# Designing a minibinder against a putative Rubrivivax antitoxin

The target was a putative toxin-antitoxin system antitoxin component (TIGR02293 family) from Rubrivivax.

Target sequence: MSMMENRVRSEAAASAKSRRAPVRSASSTGDELLSRLLQADPSQEPGLLQRLDALSPLQTVTLVKTGVRAGWVPPLASSLGMSRDRLYATLGLPRATMERRLAKDEPLSAEQSSRVLGIARLIGQVQAMLDESGTPAGFDAGAWVGRWLGEPVPALGGRCPAELMDTAEGQMLVANLLARAQSGAYA

Starting binder sequence: DEEFRKRLRRAVLIAMSGEDEYIAFLRDFLELVLNNPEKLEAFRRQFEAFGYSPERYERVVRRARRVLR

Predicted structure:
């Protein structure tokens, strides 16, 4: 065994550690997004939350348990056309706690992360519909969701979807309502 | 068919932005829809699918007819 073969074995062991990457081809797009959500500067990539459809359910659980960085909240609020205070009220999140975590860009709790991701997911649903058919210049999926959340909905007994965004169950109902609209030709 | 349904969903999203310029952007499609009773009913049902009230639907149609004249 030459020194070159020992080096190759050592590099093969390192390559074996990275073999997990090829096994993750479908989830590697999601793994890349997850890594960027945990590490990227939110001010440089504010639309990254709009790609949550690339995360598998398990990757979403990982993000929730790790904690969405509070630094994602201001660009999310801006995308929705909301003040931070209005976003907190919509999601049922305690303002003082949220602002403290934002000041240091700390991870949100699992509950806070779930609430933030639940509203961000709606933007991705709308963007996917627009991508299929083209988008007029200046149209903003985030702004559309922010306005739509304030519309009285007969199927919700005249409630606005925003009124339901402060629980996981309510967020699920709102997401399902929007998904039915996306597939309305099938219903 | 499928292509019409995709255009219909897009038209509802864009028309609900409330800006006259977006309605004008949709001129050719909305003229097709507003002048065909079956397509107009499909447009109304798509508003319903998004959860919009009948009153909101009527306001959008009124705005579209004004803008497109």
């Amino acid at each position: 065994m030459s020194m070159m073969e020992n080096r190759v074995r050592s590099e093969a062991a390192a390559s074996a550690k990275s073999r997990r990457a090829p096994v993750r081809s479908a989830s590697s797009t999601g793994d890349e997004l997850l890594s960027r959500l945990l590490q990227a500067d939110p001010s440089q990539e504010p639309g990254l939350l709009q790609r949550l459809d690339a995360l598998s359910p398990l990757q979403t659980v990982t993000l929730v348990k790790t904690g969405v960085r509070a630094g994602w909240v201001p660009p999310l609020a801006s995308s929705l056309g909301m003040s931070r205070d209005r976003l907190y009220a919509t999601l049922g999140l305690p303002r003082a706690t949220m602002e403290r975590r934002l000041a240091k860009d700390e991870p949100l709790s699992a509950e806070q992360s779930s609430r933030v991701l639940g509203i961000a997911r709606l933007i991705g649903q709308v963007q996917a519909m627009l991508d299929e058919s083209g988008t007029p210049a200046g149209f903003d999926a985030g702004a559309w969701v922010g306005r739509w959340l304030g519309e009285p909905v007969p199927a919700l007994g005249g409630r606005c979807p925003a009124e339901l965004m402060d629980t996981a169950e309510g967020q699920m109902l709102v997401a399902n309502l929007l998904a039915r609209a996306q597939s309305g030709a099938y219903a | 068919d499928e292509e019409f349904r995709k255009r219909l969903r897009r038209a509802v999203l864009i028309a609900m932005s409330g800006e006259d310029e977006y309605i004008a952007f949709l001129r050719d499609f909305l003229e097709l829809v507003l002048n065909n009773p079956e397509k107009l009913e499909a447009f109304r049902r798509q508003f319903e699918a998004f959860g919009y009230s009948p009153e909101r639907y009527e306001r959008v149609v009124r705005r579209a007819r004004r803008v497109l004249r």

Nothing was measured at the bench, so every structure and every effect on binding here is a model's prediction.

Candidate 1 changed Y to L at position 52, in the loop between the binder's third and fourth helices. The tyrosine had rested against the target's W144, W148 and E151. This variant was predicted to bind far more tightly than the starting design, and it became the current lead. Leucine kept only the contact with E151, but the binder's M16 now reached W144 and E151, and its Y22 met the target's F139. Removing the bulky ring may have let the methionine settle against the target.

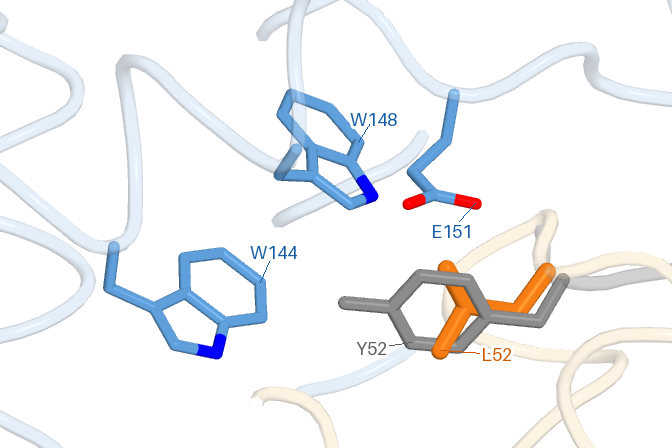
Y to L at binder position 52, beside W144, W148 and E151, with the old side chain in gray, the new one in orange and the target's residues in blue. Only one of the repeated predictions is pictured each time, with dashes for its possible hydrogen bonds; only those that persist from model to model count as bonds in the text.

Candidate 2 changed A to M at position 49, in the binder's third helix, where alanine touched the target's A181. The modelled effect on binding was about neutral, so the current lead stayed. Methionine kept A181 and extended to G184. A long, flexible side chain gives up freedom when it settles on a surface, which may have offset the extra contact.

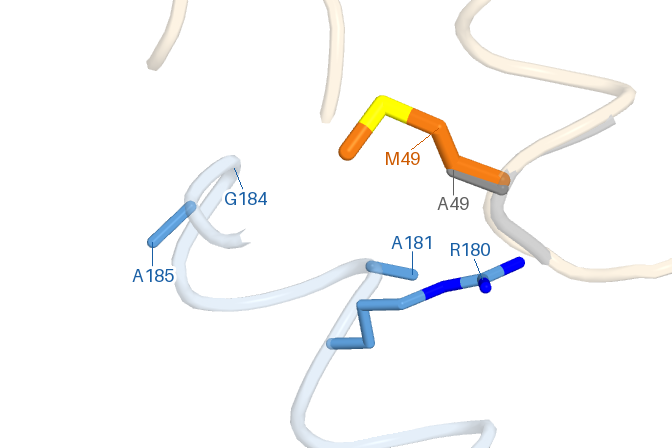
A to M at binder position 49, with the target's R180, A181, G184 and A185.

Candidate 3 changed S to I at position 53, a binder loop residue that lay against the target's P154. With isoleucine there, the binder was expected to hold less tightly than the current lead, and the change was dropped. The new side chain touched P152 as well as P154, but elsewhere the binder's F25 lost the target's T135. A larger, branched residue may have strained the loop or nudged the binder out of position.

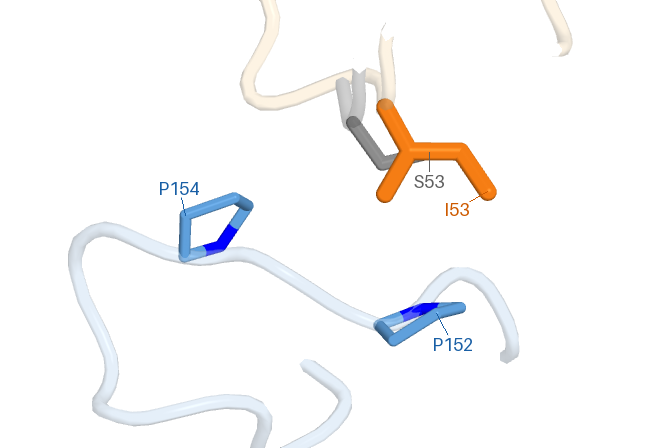
S to I at binder position 53, near the target's P152 and P154.

Candidate 4 changed R to K at position 56, in the binder's fourth helix. The arginine formed a salt bridge with the target's E151. The lysine variant was predicted to bind about as tightly as the current lead and was not kept. Lysine preserved the salt bridge and also lay against E151, suggesting that either positive side chain could serve this glutamate.

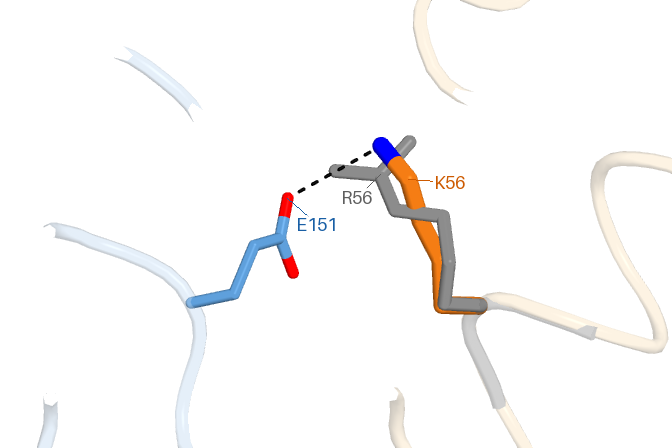
R to K at binder position 56, opposite the target's E151.

Candidate 5 changed M to L at position 16, in the binder's first helix. The methionine lay across the target's W144, R147, W148 and E151. The swap was computed to be unfavorable for binding, and methionine stayed. Leucine held on to W144 alone. Both residues are hydrophobic, but leucine is shorter and forked, and it probably could not follow the surface as methionine's flexible chain had.

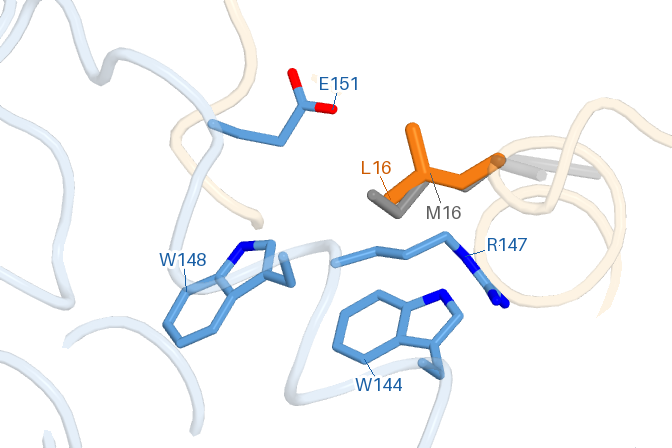
M to L at binder position 16, with the target's W144, R147, W148 and E151.

Candidate 6 changed A to L at position 49, returning to the third-helix alanine that touched the target's A181. With this change, the binder was expected to bind more tightly, and it became the current lead, carrying L49 and L52. Leucine's partner was still A181, while the binder's M16 lost the target's E151, so the contacts did not explain the gain. Perhaps leucine covered the same spot more fully than alanine, with less flexibility to give up than methionine.

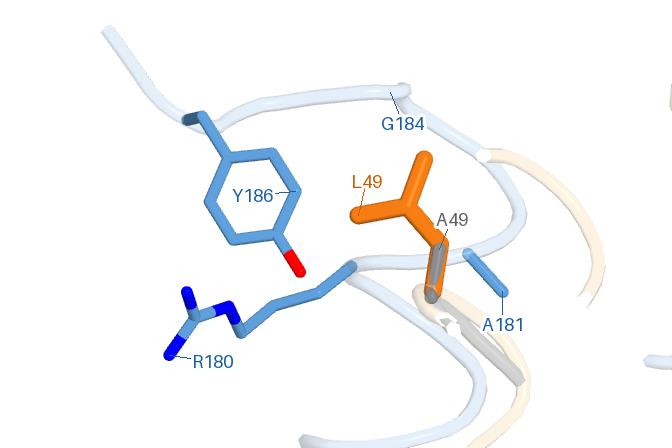
A to L at binder position 49, with the target's R180, A181, G184 and Y186.

Candidate 7 changed S to Y at position 17, in the loop after the binder's first helix. The serine only grazed the target's R147. The tyrosine variant came out weaker in predicted binding than the current lead and was set aside. Its ring met W144 and R147, and it made a hydrogen bond to E151. However, the binder's M16 lost R147 and its S53 lost P154. The tyrosine seemed to win its contacts by displacing more useful ones.

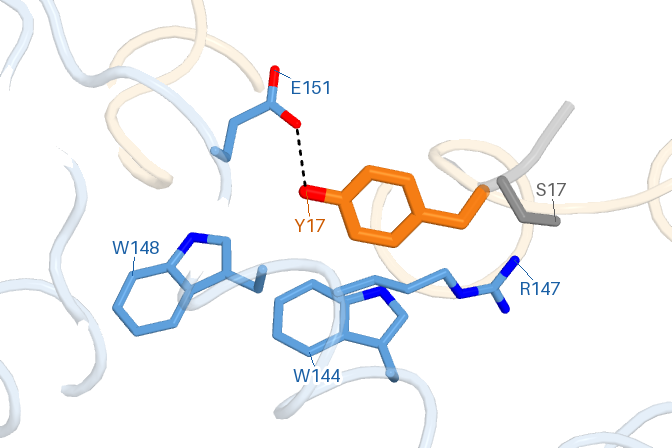
S to Y at binder position 17, with the target's W144, R147, W148 and E151.

Candidate 8 changed F to T at position 25, in the binder's second helix, where the ring sat on the target's T135 and P136. The model judged this unfavorable for binding, so phenylalanine remained. Threonine had no lasting contact with the target, and the binder's M16 lost R147. Elsewhere, the binder's R9 gained a salt bridge to E132, its R10 reached P136 and its S17 reached F139. These apparently could not replace an aromatic face against proline, a pairing that a small polar side chain cannot imitate.

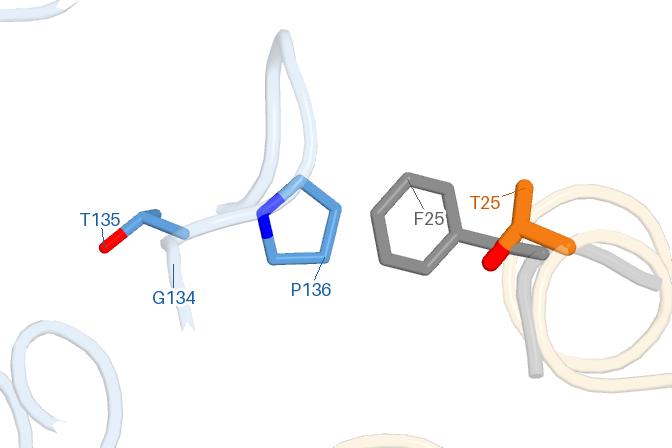
F to T at binder position 25, beside the target's G134, T135 and P136.

Candidate 9 changed R to F at position 45, in the binder's third helix. The arginine made only glancing contact with the target's Y186. With phenylalanine, the binder was expected to bind far less tightly, and the current lead stood. The model could not place this variant on the target with any confidence, leaving no reliable contacts to interpret. The arginine's faint contact did not account for so large a loss.

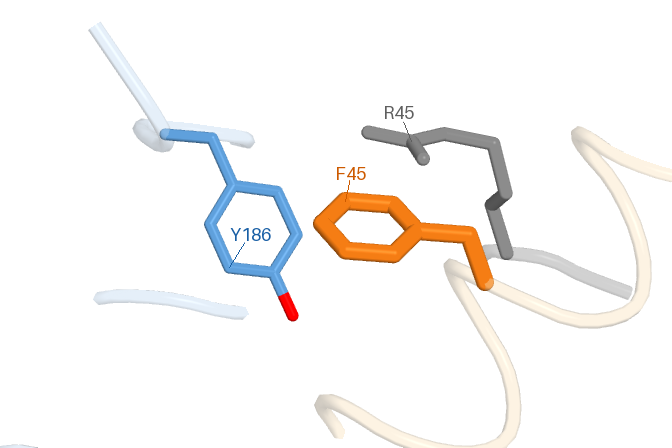
R to F at binder position 45, near the target's Y186, with the variant laid onto the earlier design's pose.

Candidate 10 changed R to V at position 10, in the binder's first helix. The arginine touched the target's S133 and made a hydrogen bond to the backbone of G134. The valine variant's predicted binding was about level with the current lead, and it was not adopted. Valine gave up that bond and nestled against L130 and S133. The binder's R9 gained a salt bridge to E132 and its I14 met T135, while its Y22 lost a hydrogen bond to the backbone of G138. The gains and losses appeared to cancel.

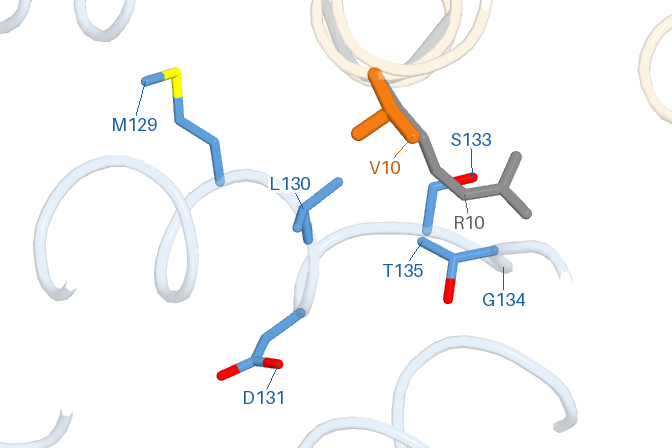
R to V at binder position 10, with the target's M129, L130, D131, S133, G134 and T135.

Candidate 11 changed Y to Q at position 22, in the binder's second helix. The tyrosine lay against the target's P136 and F139 and made hydrogen bonds to the backbone of G138 and F139. The computed effect on binding was unfavorable, and tyrosine was retained. Glutamine merely brushed A137, G138 and F139, and the binder's F25 lost T135. New contacts from the binder's R9, M16 and S17, to E132, E151 and R147 respectively, did not make up the difference. This target loop probably needed the ring as well as a polar tip.

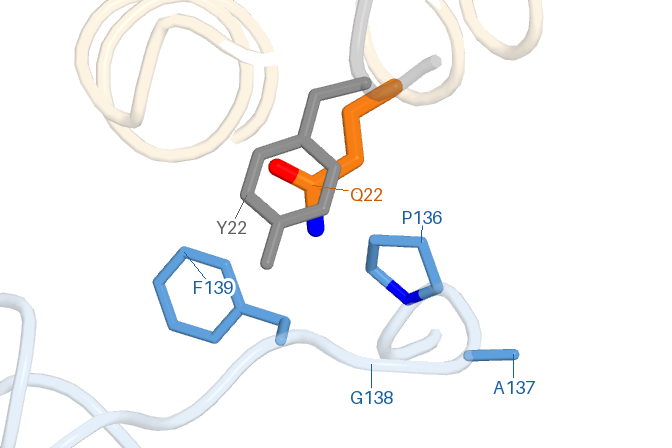
Y to Q at binder position 22, beside the target's P136, A137, G138 and F139.

Candidate 12 changed M to L at position 16 again, now with L49 in place. In this background, methionine touched the target's W144, R147 and W148. With leucine, the binder was expected to bind far less tightly than the current lead, and the change was discarded. Of those partners, leucine's side chain kept only W144, though its backbone made a hydrogen bond to R147. The binder's L49 gained R180 and its F25 lost T135. As before, the shorter reach was the likely problem.

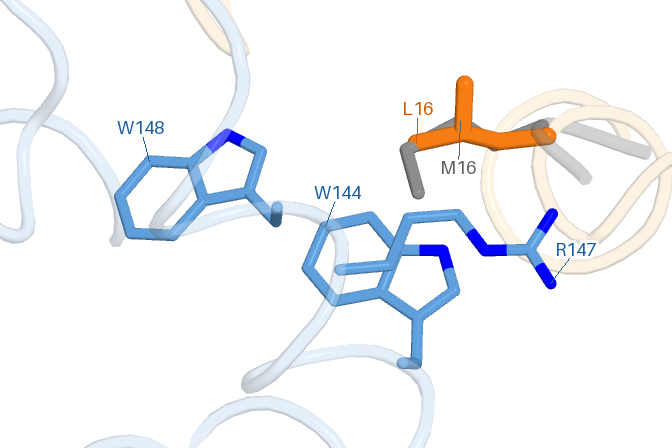
M to L at binder position 16 in the L49 background, with the target's W144, R147 and W148.

Candidate 13 changed L to V at position 52, where the binder's loop leucine touched the target's E151. The valine variant was predicted to bind less tightly than the current lead, so leucine stayed. Valine made no sustained contact with the target, and the binder's M16 lost both R147 and W148. Together with candidate 1, this suggested a preferred size: tyrosine may have crowded the methionine, while valine may have been too short to support it.

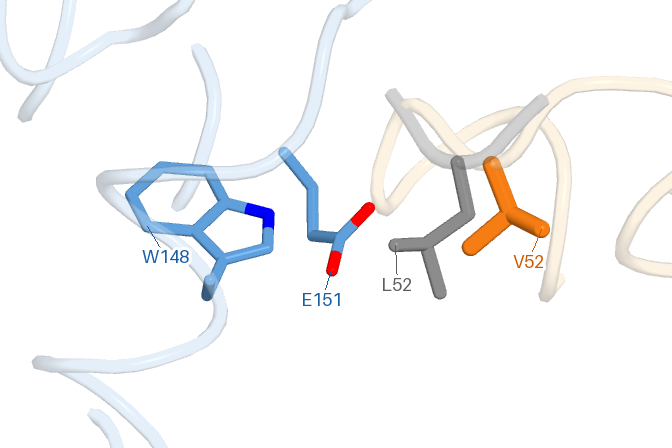
L to V at binder position 52, near the target's W148 and E151.

Candidate 14 changed M to I at position 16, replacing the first-helix methionine that spanned the target's W144, R147 and W148. In the model this was strongly unfavorable for binding, and the current lead was unchanged. Isoleucine reached only W144. The binder's I14 picked up L130 and its E48 made a hydrogen bond to Y186, without rescuing the result. Both branched replacements had now lost the same partners, pointing to methionine's length and flexibility as the features that mattered.

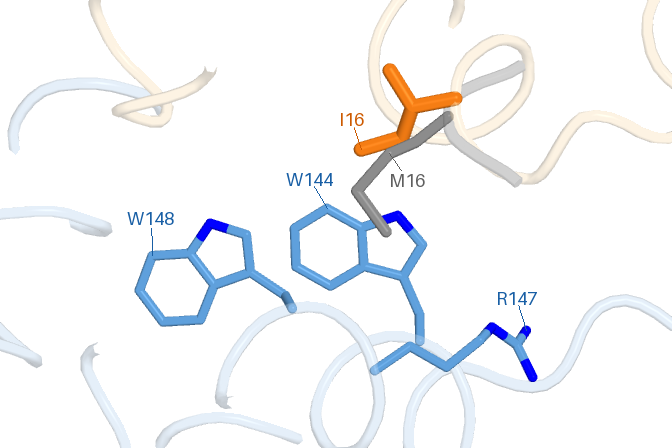
M to I at binder position 16, with the target's W144, R147 and W148.

Candidate 15 changed L to I at position 13, in the binder's first helix. The leucine sat among the target's V126, M129, L130 and W144, with a backbone hydrogen bond to W144. With isoleucine, tighter binding was expected, and this became the current lead, carrying I13, L49 and L52. Isoleucine kept all those interactions and added F139, which the binder's I14 gave up. The binder's R5 also came to rest on Y186. Since leucine and isoleucine are the same size, moving the branch probably gave a better fit to this hydrophobic pocket.

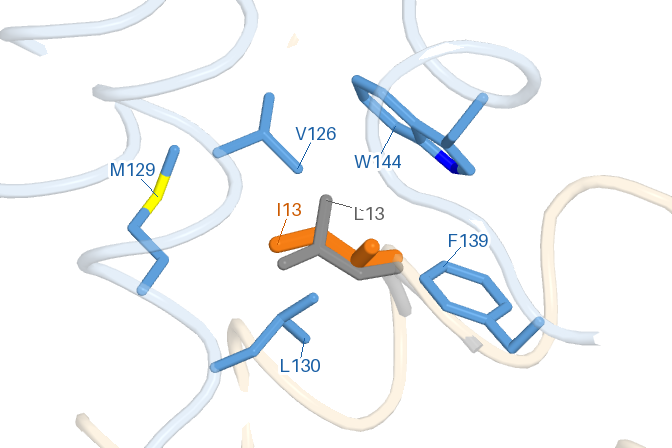
L to I at binder position 13, among the target's V126, M129, L130, F139 and W144.

Candidate 16 changed R to E at position 5, near the start of the binder's first helix. The arginine lay on the target's Y186 and made a hydrogen bond to the backbone of S183. The glutamate variant was predicted to bind about as tightly as the current lead and was not carried forward. Glutamate had no stable contact with the target. The binder's R10 gained S133 but lost a salt bridge to D131, while its E3 was no longer close to that same negative residue. The relief of repulsion may have offset the losses, or R5 may have contributed little.

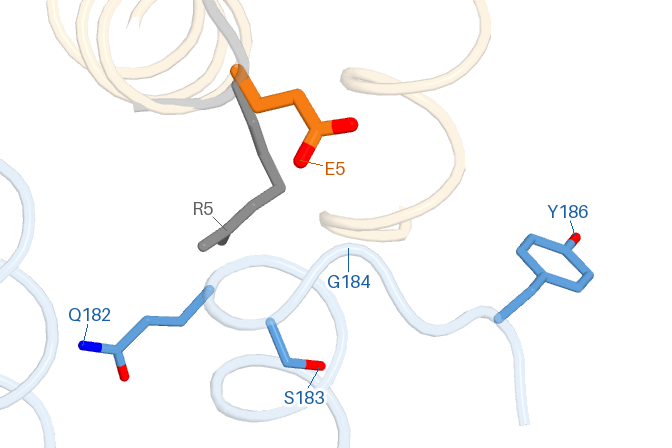
R to E at binder position 5, with the target's Q182, S183, G184 and Y186.

Candidate 17 changed R to F at position 5, again replacing the arginine that met the target's S183 and Y186. The modelled effect on binding was roughly nil, and the current lead remained. Phenylalanine only skimmed Y186 and could not make arginine's hydrogen bond. With positive, negative and aromatic residues all faring alike, this position appeared to add little to the interface.

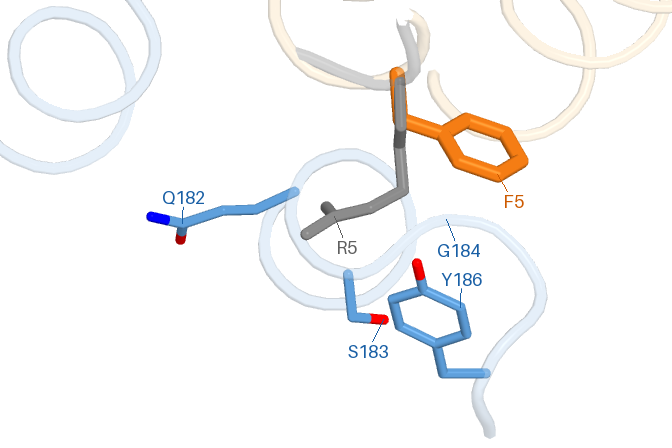
R to F at binder position 5, with the target's Q182, S183, G184 and Y186.

The best design overall was candidate 15, which combined Y to L at position 52, A to L at position 49 and L to I at position 13. It was predicted to bind far more tightly than the starting design, with a confidently modelled interface.

Final binder sequence: DEEFRKRLRRAVIIAMSGEDEYIAFLRDFLELVLNNPEKLEAFRRQFELFGLSPERYERVVRRARRVLR

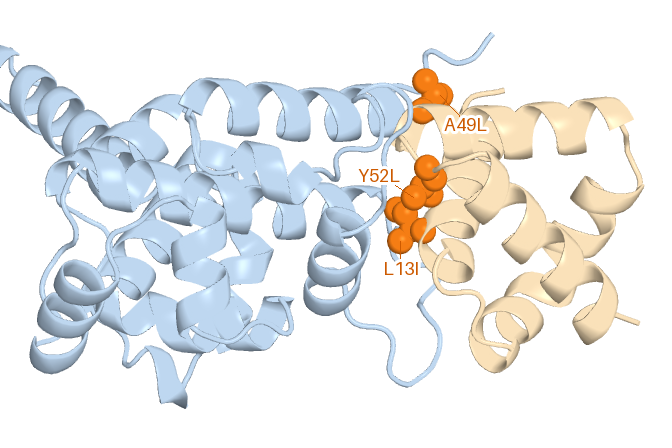
The whole final complex, with the target in pale blue, the binder in pale orange and the side chains that differ from the start as orange spheres.

For this target, the predictions favored carefully shaped hydrophobic side chains around W144. On the binder, that meant isoleucine at position 13 for the pocket of V126, M129, L130, F139 and W144, and methionine at 16 to stretch across W144, R147 and W148. Leucine was preferred at 52, beside the target's E151, and at 49, against R180 and A181. The target's loop around P136 favored the binder's aromatic Y22 and F25, with Y22 also bonding to the loop's backbone.

The binder's F50 lay against the target's M129, W144, L178 and A181, and its R9 and Q46 made hydrogen bonds to the target's backbone, but none of these was varied, so their importance was untested. Either arginine or lysine at binder position 56 paired with the target's E151, and positions 5 and 10 tolerated the changes tried.

The predictions argued against branched residues at binder position 16, tyrosine or valine at 52, removing the rings at 22 and 25, enlarging the loop serines at 17 and 53, and phenylalanine at 45. Extra contacts alone did not reliably improve predicted binding, particularly when neighboring residues lost theirs.